# Designing a minibinder against glyoxalase I

The target is a gammaproteobacterial protein annotated as glyoxalase I, and the sequence used may be a single domain of it. Its binding site combines two loop stretches with neighboring helices.

Target sequence: MKTSDPQENAVKKLLSELEVELRRQNLWESAPPSSHQLSSTEPFCVDTLSLPQWLQWIFIPRIKAIMDGGGVLPSNCEIAPYAEQVLPEVPEYTDRVQNLIEKIDTKLS

Starting binder, 80 residues: NERRKLRERFLKTAEEYAEEFKKLVEELEGSDKGEEIRKLEQAFRRVFAKFLESPEDNEFSFGRILGEILRILRKLRKLQ

The two are predicted to dock like this:
Amino acid sequence: MKTSDPQENAVKKLLSELEVELRRQNLWESAPPSSHQLSSTEPFCVDTLSLPQWLQWIFIPRIKAIMDGGGVLPSNCEIAPYAEQVLPEVPEYTDRVQNLIEKIDTKLS
Amino acid sequence: NERRKLRERFLKTAEEYAEEFKKLVEELEGSDKGEEIRKLEQAFRRVFAKFLESPEDNEFSFGRILGEILRILRKLRKLQ
Repeated sequence: MKTSDPQENAVKKLLSELEVELRRQNLWESAPPSSHQLSSTEPFCVDTLSLPQWLQWIFIPRIKAIMDGGGVLPSNCEIAPYAEQVLPEVPEYTDRVQNLIEKIDTKLS
Repeated sequence: NERRKLRERFLKTAEEYAEEFKKLVEELEGSDKGEEIRKLEQAFRRVFAKFLESPEDNEFSFGRILGEILRILRKLRKLQ
């Protein structure tokens, strides 16, 4: 894989920015959710995880693993519409996380 | 196959929300908000129809449908 892939470089940067913002908002956890929560088969683990948890423990690691393994990044990513409905209910929510998710959707369209 | 399994999981999630929608409508039985409830029922049916007609590429593609479902449920809850 070439080191100058523009899509992958943009996604790596956005994932790093997302982690920084989640930490800044006190939404980044030091301990993982239970194995039961992580084993959910529902979209976004909507039954067991908050969206910040899903981003930290499922989404970010999965996208990084795909890029590290030379796999094909997902397309038609539409996290932002879901985020619009659930992030306002999260304590200490700001638009910064939503804006980053929108940029990620754009790069994974 | 992977696409069929993904669609089955999305459908199960959507059906669980349809049950919640139905329960909330039943709790509003006799309300003077009948017109609003009917509009939300129609909106919910349209979202479900969109899901059934559209292929989904991956688990991240469900977010639009899930977001629309949650928006409709939020509006219905405000009528309580």

The target's loops contribute T41 to F44, V46, and P74 to E78, while its helices supply W54, F59, R62, I79, P81, Y82, Q85, V86 and E89. The binder meets this surface mainly through its third helix, with help from its first. All structures and effects on binding here are computed rather than measured, and rest on a structure prediction model's assessment of the interface. Each variant is compared with the baseline, the best design so far, and its mutations are kept only if it does better.

1. What does N58→S do to a binder loop residue that hydrogen-bonds to the backbone of target S75? Predicted binding is far weaker, and the binder can no longer be placed with confidence. Serine can also form hydrogen bonds, but it may be too short to make this one.

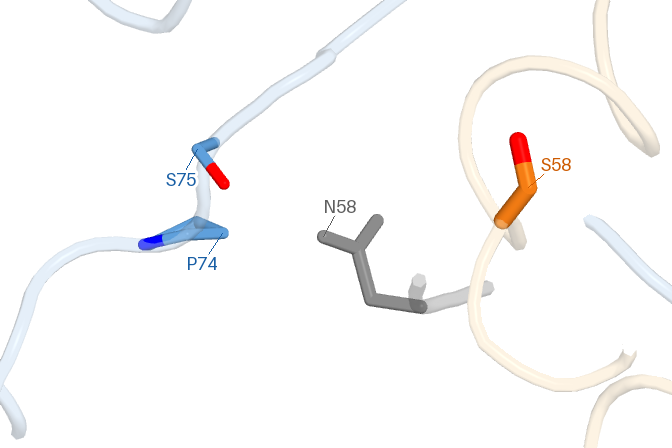
N58→S overlaid on the baseline pose near target P74 and S75, with the old side chain gray, the new one orange and target residues blue. The close-ups each come from a single predicted structure, whose polar contacts are dashed; only those that persist from model to model count as bonds in the text.

2. How does N58→K fare, putting a long, positive side chain at that same link to target S75? The variant is a much poorer predicted binder, with no reliable docking arrangement. Lysine's flexible chain probably cannot reproduce the geometry of asparagine's compact amide.

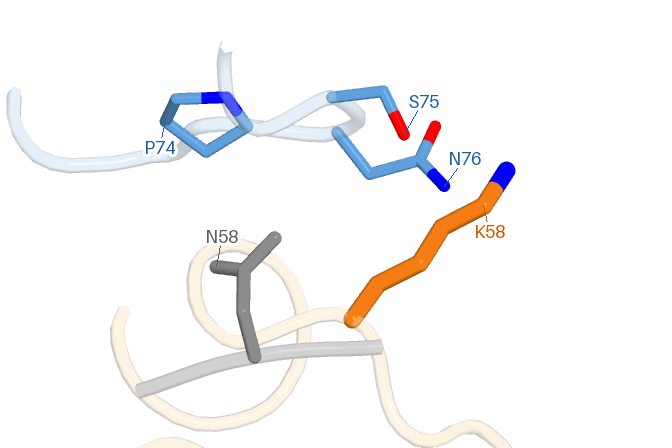
N58→K overlaid on the baseline pose beside target P74, S75 and N76.

3. Binder G67, in the third helix, only grazes target P81, Y82 and Q85, so what follows from G67→E? The design is predicted to bind far more weakly, and its position becomes uncertain. Glycine's light contact may mark a close approach that leaves no room for glutamate.

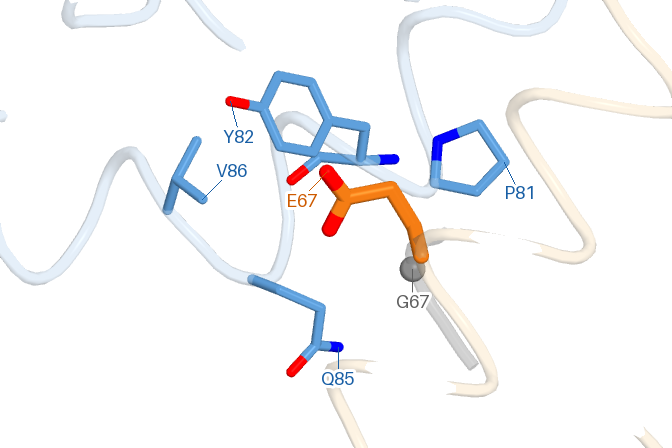
G67→E superimposed on the baseline pose, facing target P81, Y82, Q85 and V86.

4. What about G63→R, one helical turn earlier, where the binder's glycine brushes target F44, E78, P81 and Y82? Predicted binding weakens sharply, and no dependable complex emerges. Arginine could in principle pair with target E78, but its bulk likely keeps the helix from settling against the surface.

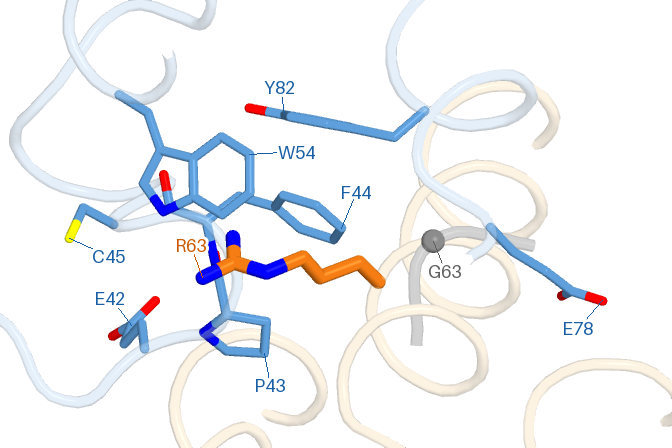
G63→R on the baseline pose, among target residues including P43, F44, W54, E78 and Y82.

5. Binder F60 nestles against target W54, F59, P74 and C77, binder F62 rests on target P43, and binder R64 lies along target E78 and P81, forming a salt bridge with the former. What comes of F60→L/F62→L/R64→T? It gives a far poorer predicted binder whose placement is unresolved. Losing aromatic surface and a charge pair could both matter, though the three effects cannot be separated.

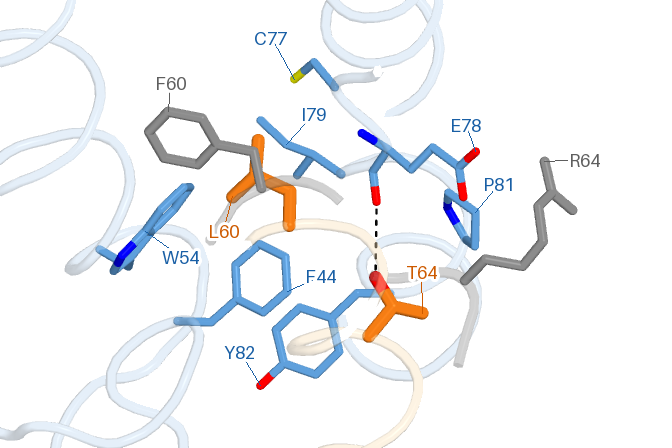
F60→L and R64→T with target residues including W54, C77, E78 and P81.

6. With N58→Q, the binder amide that bonds to the backbone of target S75 moves one carbon farther out; how does the design respond? It is predicted to bind much more weakly and lacks a trustworthy pose. Taken with serine and lysine, this suggests that the loop depends on asparagine's particular reach or backbone preferences.

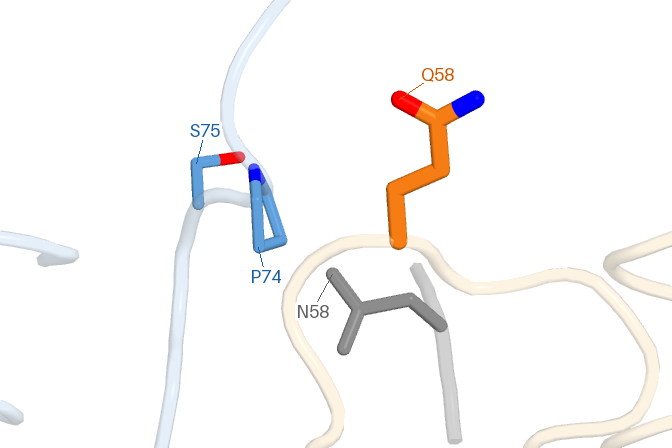
N58→Q laid over the baseline pose next to target P74 and S75.

7. What is the effect of G67→A, which adds a methyl group where the binder skims target P81, Y82 and Q85? Predicted binding is much weaker, with the docking left in doubt. Alanine usually stabilizes a helix relative to glycine, so crowding at the interface is the likelier cause, and it would account for the glutamate result too.

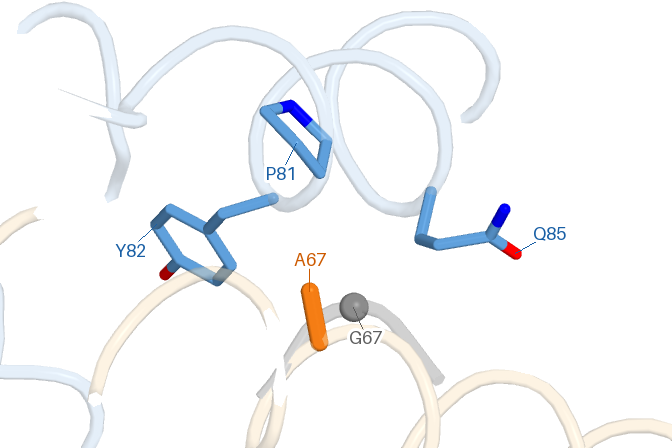
G67→A on the baseline pose, opposite target P81, Y82 and Q85.

8. Binder L70 leans on target Y82 and Q85; what happens with L70→A? The variant is a far poorer predicted binder and finds no convincing position. Leucine probably provides nonpolar cover for the target's tyrosine that alanine is too small to supply.

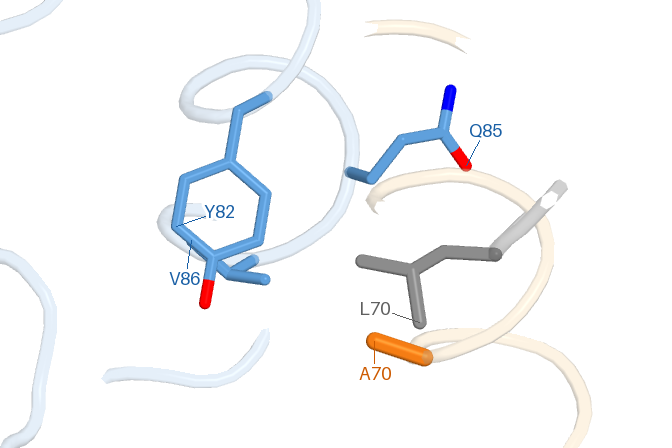
L70→A beside target Y82, Q85 and V86.

9. How does T13→I/F60→W/R71→E turn out, given that binder T13 touches target P43, binder F60 fills the pocket at target W54 and F59, and binder R71 meets target Q85? Predicted binding is far weaker. Yet binder I13 touches target E42 as well as P43, binder W60 keeps the old contacts and adds target F44, R62 and I63, and binder E71 still meets Q85. These contacts do not explain the loss, and no single mutation can be blamed.

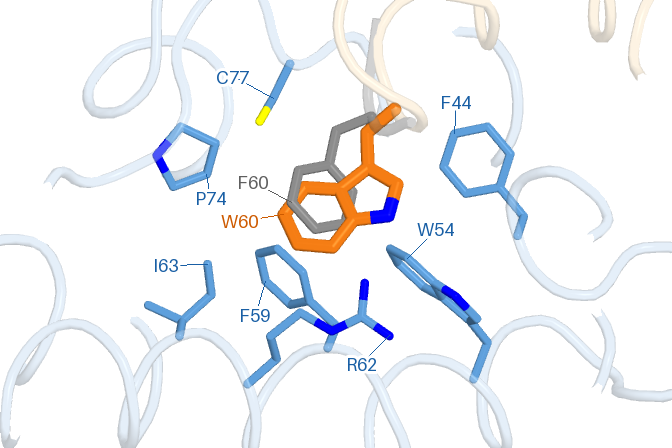
F60→W amid target F44, W54, F59, R62, I63, P74 and C77.

10. Near the start of the third helix, binder S61 hydrogen-bonds to the backbone of target N76. Where does S61→E leave the design? It is predicted to bind far more weakly, without a well-defined pose. Glutamate is larger and cannot normally donate a hydrogen bond as serine does, so it may fit badly against this target loop.

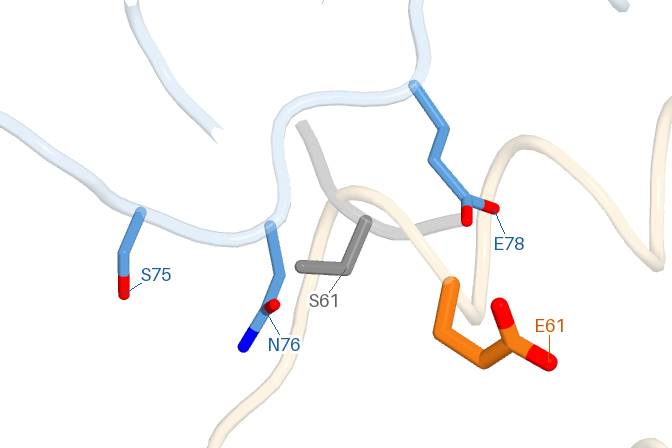
S61→E overlaid on the baseline pose near target S75, N76 and E78.

11. What does E59→D/F60→N/G63→D do, altering the binder's salt bridge to target R62, its ring against target W54 and F59, and its glycine near target E78? The result is a much poorer predicted binder that cannot be reliably positioned. A shortened acid, a polar group in a largely nonpolar pocket and repulsion from target E78 are all plausible contributors.

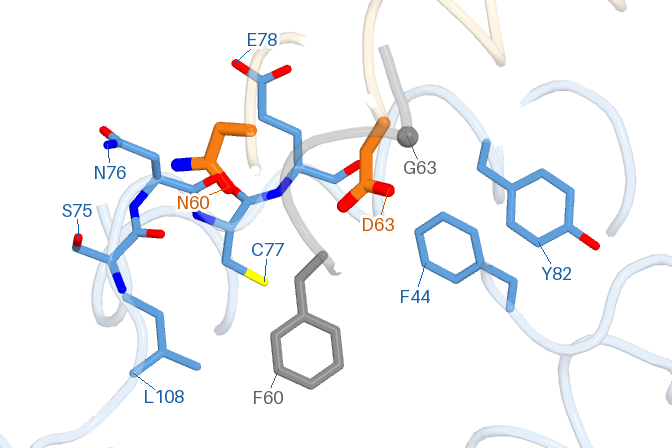
F60→N and G63→D on the baseline pose, with target residues including F44, C77, E78 and Y82.

12. Binder loop residue D57 makes glancing contact with target S75 and N76, while binder S61 bonds to target N76 and binder R64 pairs with target E78. How does D57→T/S61→G/R64→V compare? Predicted binding drops steeply, and the arrangement of the complex is unclear. Removing two polar links may be responsible, and glycine and valine could also loosen the helix.

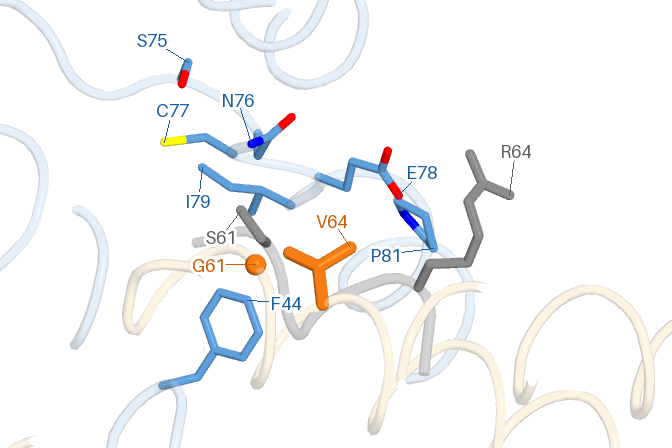
R64→V and S61→G near target residues including S75, N76, E78 and P81.

13. What happens when F60→H alone changes the binder ring that sits against target W54, F59, P74 and C77? The variant is predicted to bind much more weakly, and no credible pose remains. Histidine is smaller and more polar than phenylalanine, which probably makes it a poor match for the pocket's lining.

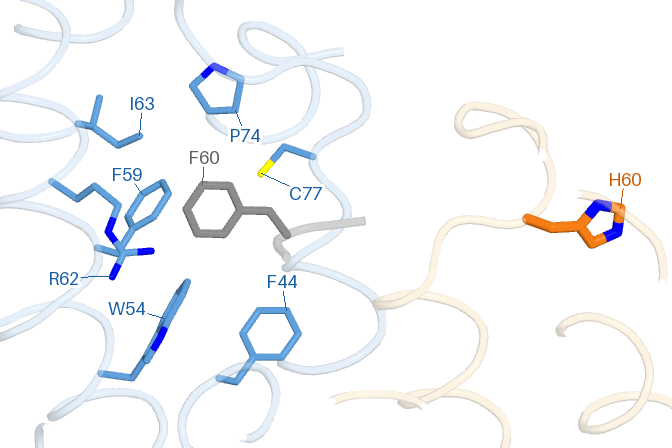
F60→H superimposed on the baseline pose, with target residues including W54, F59, P74 and C77.

14. And what happens when F60→Y alone adds a hydroxyl to the binder ring in that same pocket? Predicted binding is stronger, and this variant becomes the baseline. Binder Y60 retains the ring contacts and the backbone hydrogen bond with target E78, while reaching target I79 and hydrogen-bonding to target R62. Elsewhere, binder E59 gains a hydrogen bond to the backbone of target F44, and binder R74 settles against target Q85 and bonds to its backbone. Tyrosine seems to suit a nonpolar pocket that has a polar partner at its edge.

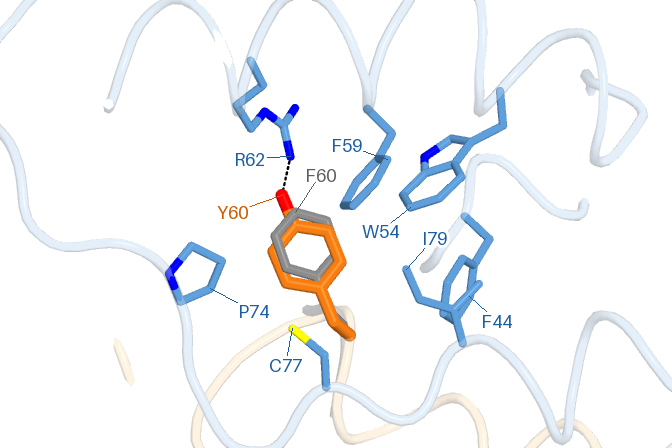
F60→Y surrounded by target F44, W54, F59, R62, P74, C77 and I79.

15. Binder F10 rests on target P43, binder E53 in the second helix has no lasting target contact, and binder R71 lies against target Q85. What does F10→I/E53→K/R71→Y bring? The design is predicted to bind more tightly, so all three mutations join Y60 in the baseline. Binder I10 only grazes target P43, binder K53 makes no regular contact, and binder Y71 stays against target Q85. Meanwhile, binder L66 loses touch with target V46, and binder R74 loses its packing against target Q85 and a salt bridge with target E89. The contacts offer no clear reason for the gain, which belongs to the three mutations as a set.

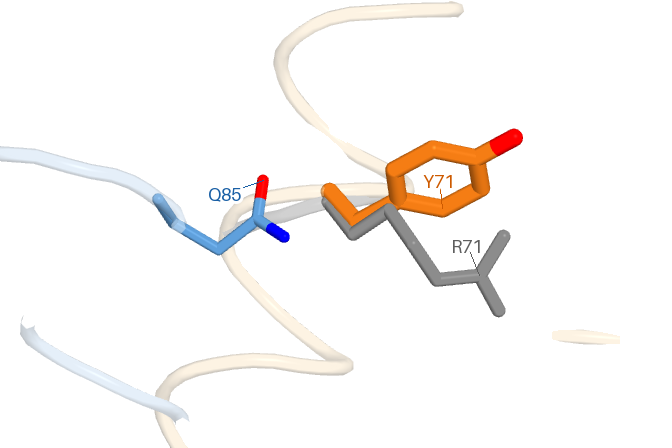
R71→Y next to target Q85.

16. What follows from I72→V, which trims a carbon from a third-helix binder residue with no persistent target contact? It yields a poorer predicted binder, so isoleucine stays. Binder V72 likewise stays off the target, but binder Y60 loses its contact with target I79. A change in the binder's internal packing may shift how the helix is presented.

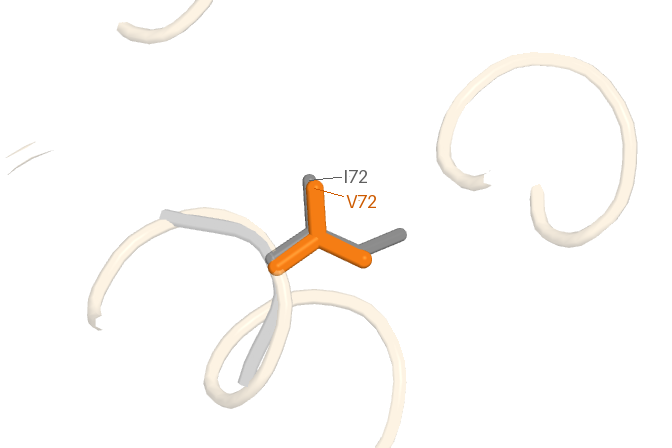
I72→V in the binder, with no target residue near enough to be drawn.

17. In the baseline, binder I10 brushes target P43, binder G63 shares a backbone hydrogen bond with target Y82, and binder L70 presses against target Y82 and Q85. How does I10→M/G63→Y/L70→E fare? Predicted binding is far weaker, with no secure placement. The earlier G63→R and L70→A variants point to crowding and lost nonpolar contact as likely causes, although neither is isolated here.

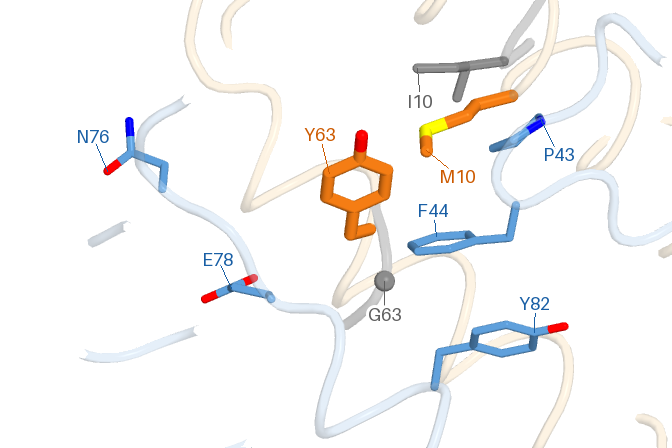
G63→Y and I10→M overlaid on the baseline pose near target P43, F44, N76, E78 and Y82.

The best design overall carries F10→I/E53→K/F60→Y/R71→Y. It is a better predicted binder than the start, and its interface is modelled with confidence.

Final sequence: NERRKLRERILKTAEEYAEEFKKLVEELEGSDKGEEIRKLEQAFRRVFAKFLKSPEDNEYSFGRILGEILYILRKLRKLQ

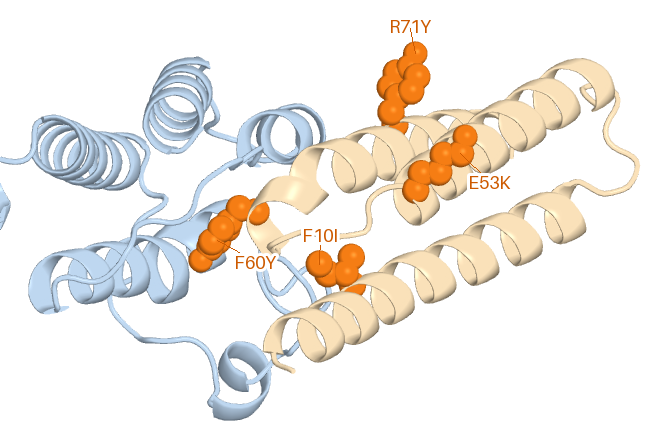
The whole final complex, with the target pale blue, the binder pale orange and side chains that differ from the start as orange spheres.

For this target, the predictions favor a closely seated helix anchored by an aromatic ring at binder position 60. Tyrosine does best, filling the pocket at target W54 and F59 while bonding to R62, and phenylalanine comes next. They also favor binder glycines at 63 and 67, leucine at 70 against target Y82, and asparagine at 58 and serine at 61 beside the target's S75 and N76. Isoleucine is preferred to valine at binder position 72, away from the interface. The best design keeps salt bridges from binder E59 to target R62 and from binder R64 to target E78, though neither is tested alone, and binder I10, K53 and Y71 are supported only as a group.

The predictions argue against adding side chains at the binder's two interface glycines, shrinking L70, replacing N58, or placing glutamate at 61 or histidine at 60. Leucine, asparagine and tryptophan at 60 appear only in combined variants, all with much weaker predicted binding, even where the new residue touches more of the target.